# Antibody variants against an AsnC/Lrp ligand binding domain

The target is a transcription regulator AsnC/Lrp ligand binding domain-containing protein from the TACK group.

Target sequence: MSWLVKACVLIKAVPTKMDNILRYLQGLPQVRKAYFVYGRFDIACFIEAGSPSEVAELTAKINSVEGVRSTETLMEA

Starting antibody Fv, numbered sequentially along each chain: VH: EVQLVESGGGLVKPGGSLRLSCAASGFSFSDYWMSWVRQTPEKRLEWVATIDDDGSDTYFPDSVQGRFTISRDNAKNSLYLQMNSLRAEDTAVYYCARSSKNIHNIGIWSWGQGTTVTVSS VL: DIVMTQTPLSLSVTPGQPASISCKSSQSLVDDGGFTSLNWYLQKPGQSPQLLIYLVSDRASGVPDRFSGSGSGTDFTLKISRVEAEDVGVYYCLQGTYLPPTFGGGTKVEIK

Computed backbone of the complex, before any changes:
Amino acid sequence: MSWLVKACVLIKAVPTKMDNILRYLQGLPQVRKAYFVYGRFDIACFIEAGSPSEVAELTAKINSVEGVRSTETLMEA
Amino acid sequence: EVQLVESGGGLVKPGGSLRLSCAASGFSFSDYWMSWVRQTPEKRLEWVATIDDDGSDTYFPDSVQGRFTISRDNAKNSLYLQMNSLRAEDTAVYYCARSSKNIHNIGIWSWGQGTTVTVSS
Amino acid sequence: DIVMTQTPLSLSVTPGQPASISCKSSQSLVDDGGFTSLNWYLQKPGQSPQLLIYLVSDRASGVPDRFSGSGSGTDFTLKISRVEAEDVGVYYCLQGTYLPPTFGGGTKVEIK
Repeated sequence: MSWLVKACVLIKAVPTKMDNILRYLQGLPQVRKAYFVYGRFDIACFIEAGSPSEVAELTAKINSVEGVRSTETLMEA
Repeated sequence: EVQLVESGGGLVKPGGSLRLSCAASGFSFSDYWMSWVRQTPEKRLEWVATIDDDGSDTYFPDSVQGRFTISRDNAKNSLYLQMNSLRAEDTAVYYCARSSKNIHNIGIWSWGQGTTVTVSS
Repeated sequence: DIVMTQTPLSLSVTPGQPASISCKSSQSLVDDGGFTSLNWYLQKPGQSPQLLIYLVSDRASGVPDRFSGSGSGTDFTLKISRVEAEDVGVYYCLQGTYLPPTFGGGTKVEIK
């Protein structure tokens, strides 16, 4: 696999779980950076993955984390 | 693909110094924390150093604290390990590695091929 | 420093049979936020280590589902449901919850 797919996963989170969610994201092999954001979403998570299907699998895992309310994934060109 | 290529290993006498380099490609190097991990002749794995994404914070175990320095040059996609006051017990294969971004969740993701350091009189 | 003890030290397995590797820590790996960092690596002969499992139970990209991780507190297990020839090598656990991160001593898996 010579090309990486880049995406940004925007996350709405339960406030008391935000620190644990960020630590989880920062421990994922595909995550370039993740940090708290201000606005409609609570966390922005920037990923590099080997395929669009890997992005989908990772997003599904993130959605199942305790305290994650919803996610929206933005693929990069 | 992620590639990490270490260089600079060799034979050195106790008390000597050596500088290891790691050339990185295939990922957004400046976004990632990087680590050095070594494997002793007895095949034990030992964490050696971690550096954050811009080089502001560095972390070491007590066994190398004060003797080793980790640095990076994000413009050159390069990671370095400066090893001073070397001891026989520093003999190991040294791996450059891409690592997690939290010191309370340290994980090692991608490993280079390693470069061998031998400290012998 | 947290000592990670792996058992067995070596394991000889008939192809197609299951294998189980234990990793036990000298203290709980659950921090005051409820977080645990425990990873598994395979070092095949002549190669550098490669990530198999992270965060106790999550498989790394490309790792077959015959590999699974489990455990909590001080006791962690890597299971291979059906060992294949390509699974030969030394398996290491790593705790990353507390500084310094520490590896287990390794478990050699061979095919008999």

Each effect described here rests on how a modelled interface is rated, so structures and outcomes alike are computed, not measured.

## The helix around target R23

The first variant is heavy-chain N102L with light-chain F35L. N102, in CDR-H3, hydrogen-bonds to target Q26, and F35, in CDR-L1, rests against target R23 and Y24. The variant is a better predicted binder and becomes the parent. L102 now packs against Q26, while L35 keeps the R23 contact. Leucine may suit the nonpolar stems of these polar side chains, though either change could account for the gain.

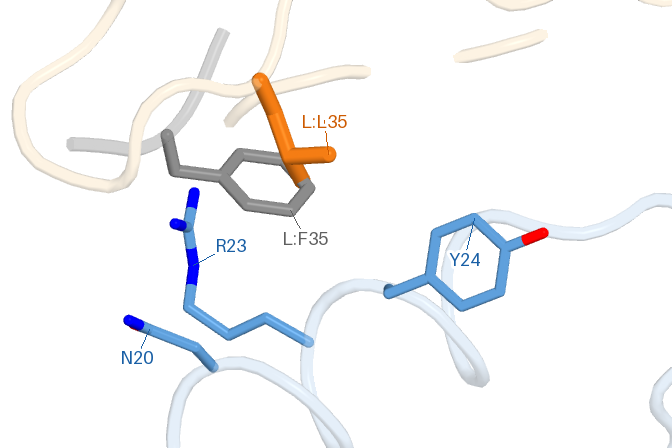
Light-chain F35L near target N20, R23 and Y24, with the old side chain gray, the new one orange and target residues blue. These views use one predicted model apiece and draw its polar contacts as dashes; the text counts only contacts that most of the models share.

Next come heavy-chain S100R and light-chain L35E/Y54D. S100 grazes target Q26 and G27, L35 lies against target R23, and framework residue Y54 covers target P29. This is a far poorer predicted binder, and the parent stays. The model cannot place it reliably. Burying new charges where uncharged side chains sat is probably costly.

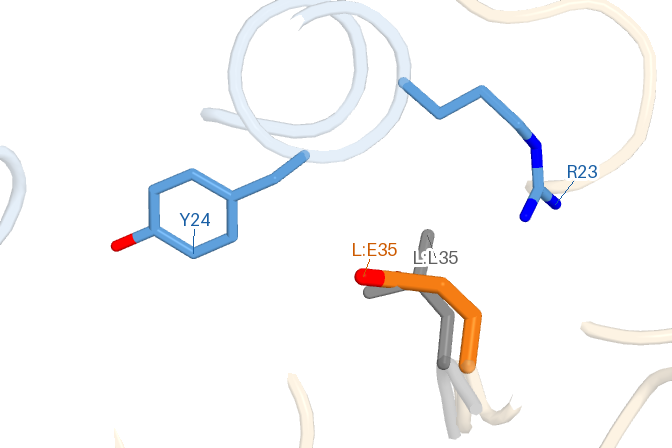
Light-chain L35E near target R23 and Y24, with the variant laid onto the parent's pose.

## Around the target's P29 loop

Light-chain R59W replaces a CDR-L2 arginine that only brushes target K61. Predicted binding is essentially unchanged, and the change is not kept. The tryptophan is just as marginal a contact, suggesting that this position contributes little.

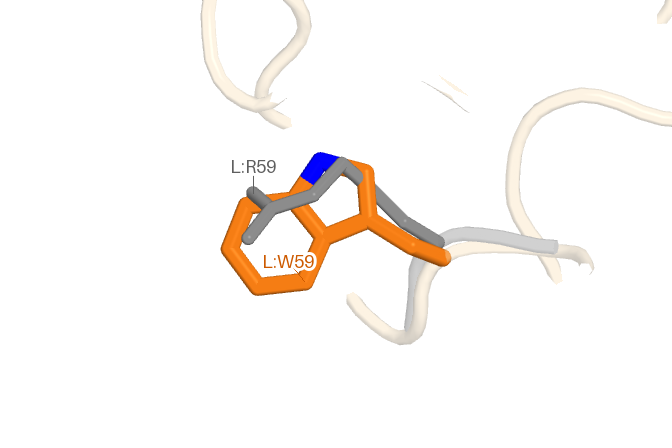
Light-chain R59W, with no target residue close enough to be drawn.

Heavy-chain D31T is paired with light-chain Y54W. D31, in CDR-H1, forms a salt bridge with target R32, and Y54 sits on target P29. The result is a much poorer predicted binder, with no dependable pose, and is dropped. Threonine cannot replace the charge pair, and tryptophan may be too bulky beside the proline.

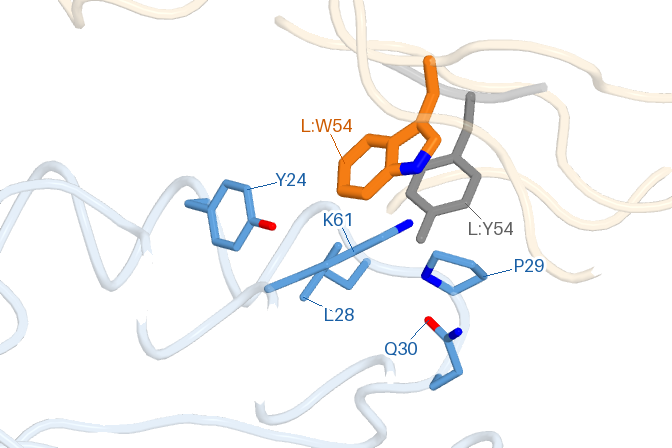
Light-chain Y54W near target Y24, L28, P29, Q30 and K61.

The following variant combines heavy-chain W109L with light-chain S61N. W109 spans target G27, L28 and P29, while S61 hydrogen-bonds to target E54. It is a poorer predicted binder and is set aside. N61 preserves the bond to E54, but L109 reaches only P29. Reduced coverage of the loop is the likelier cause.

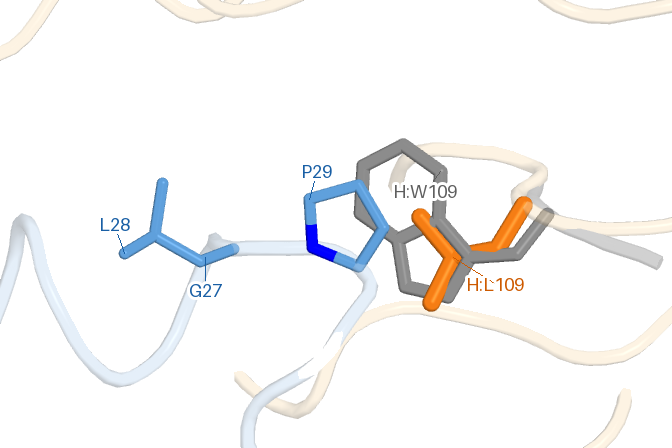
Heavy-chain W109L beside target G27, L28 and P29.

Heavy-chain W109F alters the same tryptophan, together with light-chain A60F at a CDR-L2 position that has no steady target contact. The pair gives a better predicted binder, which becomes the parent. F109 holds L28 and P29, F60 adds a second ring against P29, and heavy-chain R98 gains a hydrogen bond to that proline's backbone. Aromatic faces pack well on proline, which plausibly explains the joint gain.

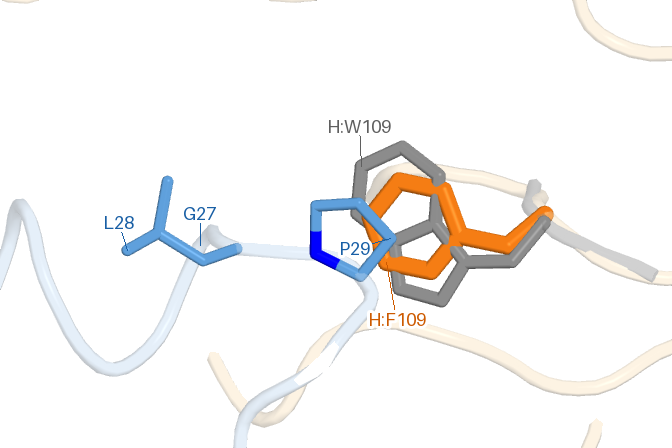
Heavy-chain W109F beside target G27, L28 and P29.

## Target Q26 and the R32 strand

Heavy-chain L102N restores the original asparagine, alongside light-chain V30L. L102 packs against target R23 and Q26, whereas V30 has no lasting contact. This variant is a poorer predicted binder, so the parent stands. N102 regains its bond to Q26, and heavy-chain H104 and N105 bond to R23. These added contacts do not explain the decline.

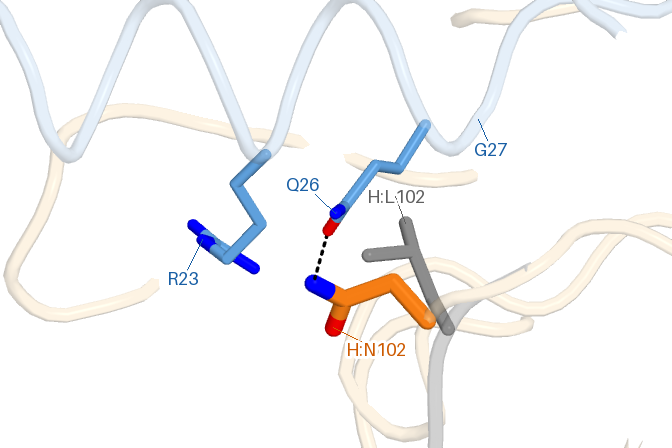
Heavy-chain L102N near target R23, Q26 and G27.

Heavy-chain K101Q is tried alone. K101 pairs backbone to backbone with target Q26, bonds to the backbone of target R32, and lies along R32 and K33. The variant is a comparable predicted binder and is not adopted. Q101 keeps both bonds and adds one to the target V31 backbone, perhaps offsetting the packing it gives up.

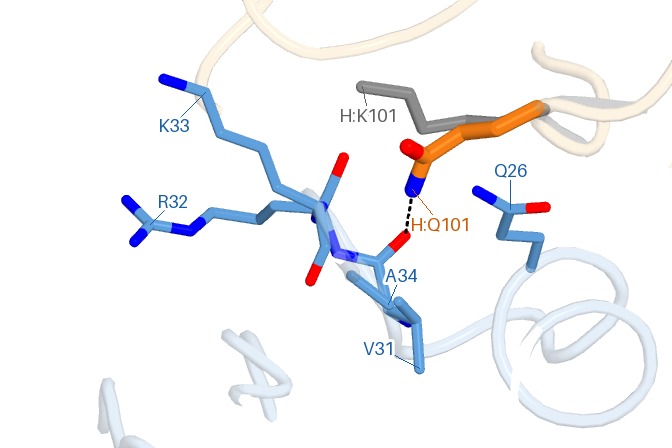
Heavy-chain K101Q among target Q26, V31, R32, K33 and A34.

Heavy-chain D31G/Y32L changes two CDR-H1 neighbours. D31 makes the salt bridge to target R32, and Y32 packs on R32 and hydrogen-bonds to target E48. A poorer predicted binder results, and neither change is kept. Both new residues only skim R32, and heavy-chain S28 trades its bonds to E48 for one to R32. The loop's looser hold on this arginine probably accounts for the loss.

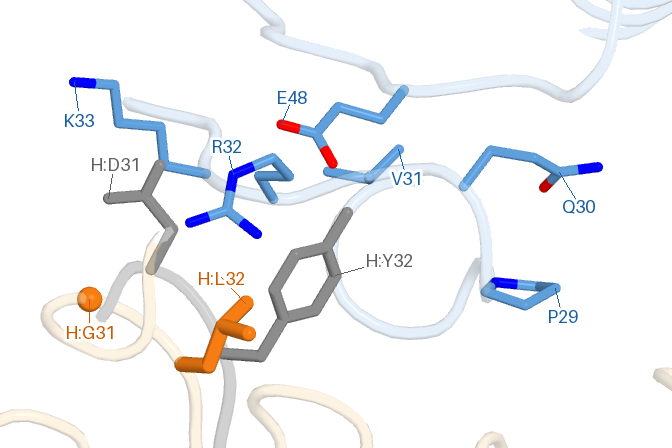
Heavy-chain D31G/Y32L near target P29 through K33 and E48.

In heavy-chain Y32K/S100T, the same tyrosine is replaced along with a serine that sits against target G27. This is a far poorer predicted binder and is discarded. No reliable pose emerges. Lysine could be repelled by target R32, and branched threonine could crowd the helix at G27.

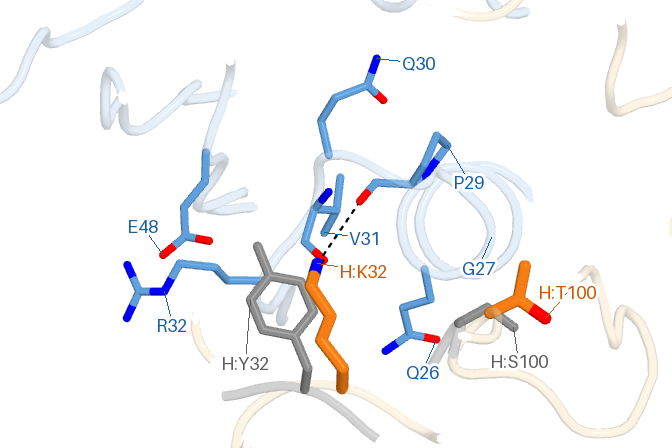
Heavy-chain Y32K/S100T near target Q26, G27, P29 through R32, and E48.

Heavy-chain S28A/K101Q/L102N brings two earlier changes together with a new one. S28 hydrogen-bonds to target E48, K101 bonds to the target's backbone at Q26 and R32, and L102 rests on target R23 and Q26. The combination is a better predicted binder and takes over as parent.

A28 loses the E48 bonds, but Q101 bonds to the backbone of Q26, V31 and R32, and N102 bonds to Q26. Heavy-chain D53 gains a salt bridge to target K33, and heavy-chain N105 bonds to the R23 backbone. Neither K101Q nor L102N appeared in an improved variant before, so this polar network may depend on context, or S28A may contribute in a way the contacts do not show.

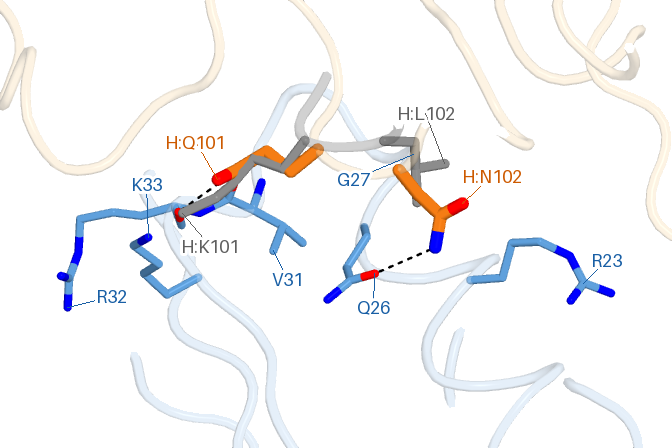
Heavy-chain K101Q/L102N near target R23, Q26, G27, V31, R32 and K33.

Heavy-chain Q101Y/N102H replaces the two amides that bond to target Q26, V31 and R32. It is a much poorer predicted binder, leaving the parent in place. Y101 keeps the backbone pairing with Q26 and reaches target K33, but loses the V31 and R32 bonds. H102 packs on Q26 without bonding to it. Rings seem unable to reproduce the amides' hydrogen-bond geometry.

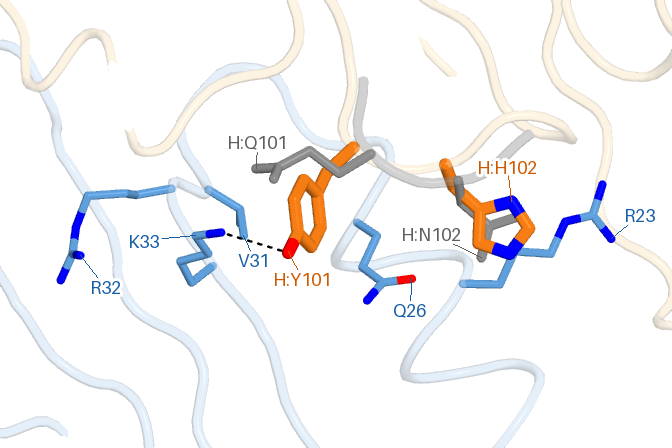
Heavy-chain Q101Y/N102H near target R23, Q26, V31, R32 and K33.

Heavy-chain Y32I/H104R alters the tyrosine touching target R32 and E48, and a histidine that scarcely meets target R23. This variant is a better predicted binder, and both changes carry forward. I32 stays against R32 without the E48 bond, suggesting that bond is dispensable. R104 packs on R23 despite their like charges. Arginines can stack, but the contacts do not settle which change helps.

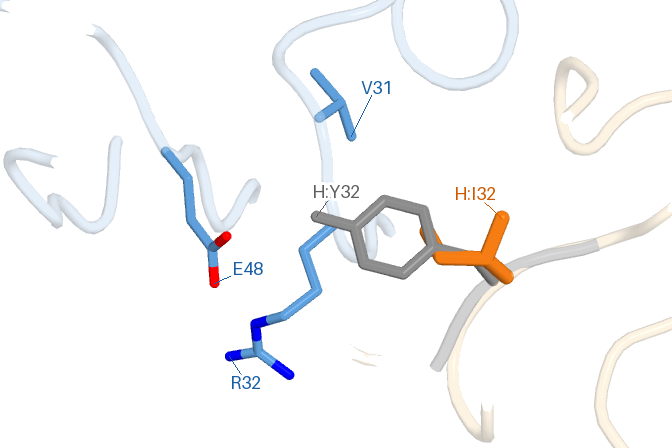
Heavy-chain Y32I near target V31, R32 and E48.

## CDR-H3 and the neighbouring CDR-L1

Heavy-chain N102P comes with light-chain G33A. N102 packs on target R23 and bonds to target Q26, while the G33 backbone bonds to target N20. The outcome is a far poorer predicted binder, which is not retained. P102 and A33 merely pack against Q26 and N20, and heavy-chain Q101 and R98 lose their bonds to target V31, R32 and P29. Proline's rigid backbone may distort CDR-H3, though removing the glycine could also matter.

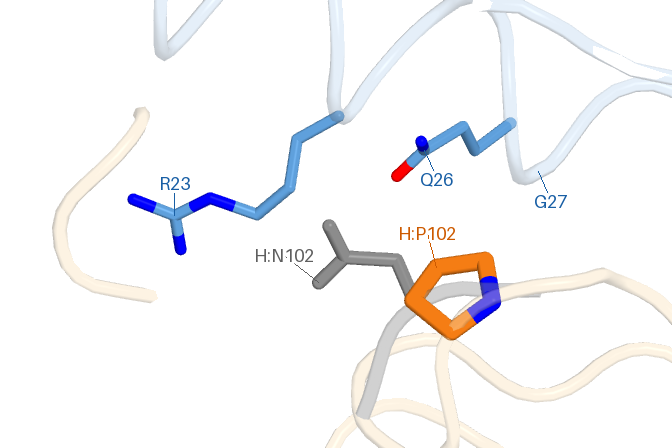
Heavy-chain N102P near target R23, Q26 and G27.

Heavy-chain Q101N/F109H shortens the glutamine that bonds to the target backbone and replaces the ring on target L28 and P29. It is a poorer predicted binder, and the parent remains. N101 no longer reaches target V31. H109 bonds to the target G27 backbone but leaves L28, and heavy-chain R98 loses its bond to P29. Shorter reach and a more polar ring may both cost something.

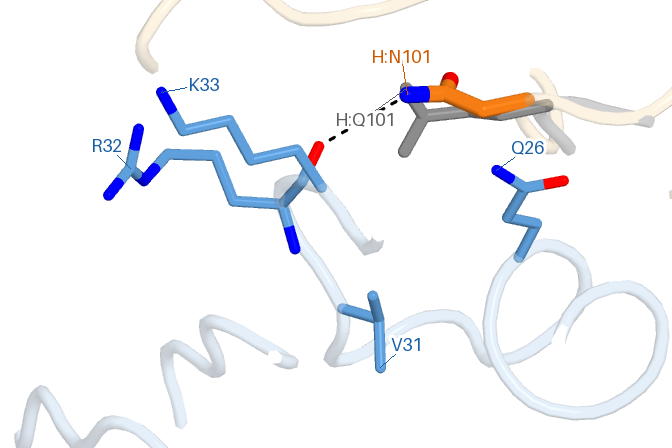
Heavy-chain Q101N near target Q26, V31, R32 and K33.

Heavy-chain I106F changes a CDR-H3 residue with no steady target contact. On its own it yields a better predicted binder, the new parent. F106 makes no steady contact either, and heavy-chain R104 and light-chain G33 lose contacts with target R23 and N20. The contacts leave the gain unexplained, although the ring might support the loop's shape.

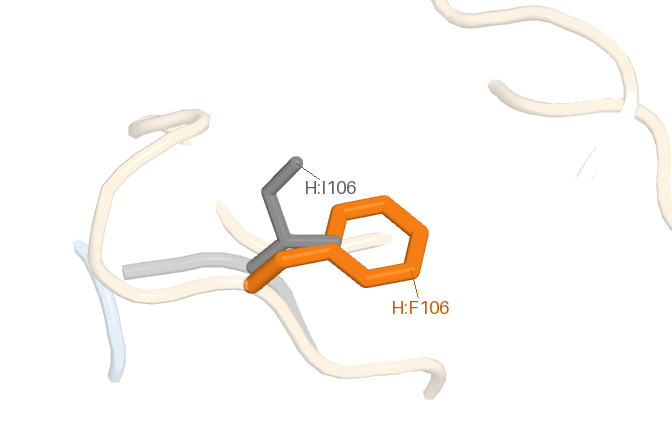
Heavy-chain I106F, with no target residue close enough to be drawn.

Heavy-chain G107S and light-chain V30L both alter residues without regular target contact. The variant is about as good a predicted binder as the parent and is not kept. Neither new side chain engages the target, and light-chain Y54 loses a bond to target Q30 at little apparent cost.

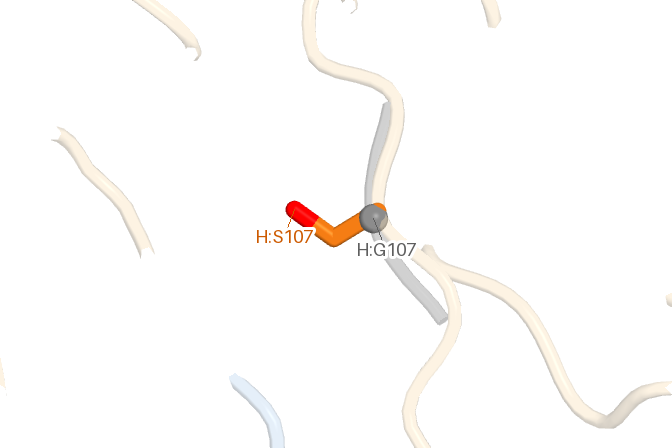
Heavy-chain G107S, with no target residue close enough to be drawn.

## What the predictions favor

The best design is the I106F variant, a far better predicted binder than the start, with a confidently modelled interface. It carries heavy-chain S28A/Y32I/K101Q/H104R/I106F/W109F and light-chain F35L/A60F, with heavy-chain N102 restored.

Its sequence: VH: EVQLVESGGGLVKPGGSLRLSCAASGFAFSDIWMSWVRQTPEKRLEWVATIDDDGSDTYFPDSVQGRFTISRDNAKNSLYLQMNSLRAEDTAVYYCARSSQNIRNFGIFSWGQGTTVTVSS VL: DIVMTQTPLSLSVTPGQPASISCKSSQSLVDDGGLTSLNWYLQKPGQSPQLLIYLVSDRFSGVPDRFSGSGSGTDFTLKISRVEAEDVGVYYCLQGTYLPPTFGGGTKVEIK

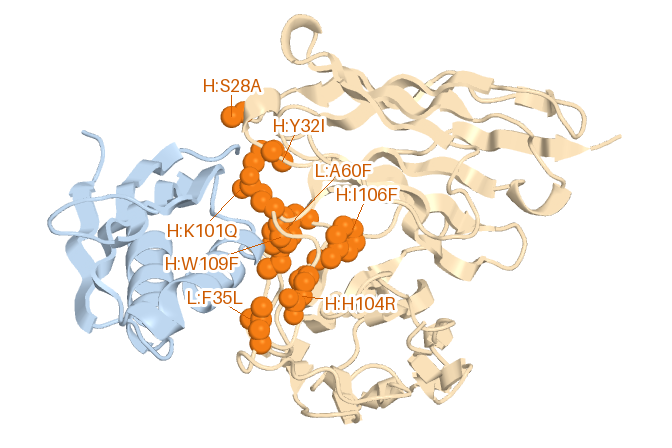
The whole final complex, with the target pale blue, the binder pale orange and side chains that differ from the start as orange spheres.

The predictions favor aromatic cover for target L28 and P29, supplied by heavy-chain F109 and light-chain Y54 and F60. Along the target's helix, they favor light-chain L35 and L55 against Y24, a light-chain D31 salt bridge to R23, and a small heavy-chain S100 against G27.

Target Q26 and the backbone of V31 and R32 suit hydrogen-bonding partners of the right reach, here heavy-chain Q101 and N102, although the preference at 102 depends on context. Target R32 and K33 suit an acidic partner, heavy-chain D31, with nonpolar I32 packed against R32. Bonds to target E48 appear optional. Away from the contacts, phenylalanine is preferred to isoleucine at heavy-chain 106.

Most cautions come from combined changes and remain inferences. The predictions argue against removing the heavy-chain D31 charge, putting rings or proline in place of the amides at heavy-chain 101 and 102, and using leucine or histidine at heavy-chain 109. They also disfavor tryptophan at light-chain 54, and new charges at heavy-chain 32 and 100 or light-chain 35 and 54.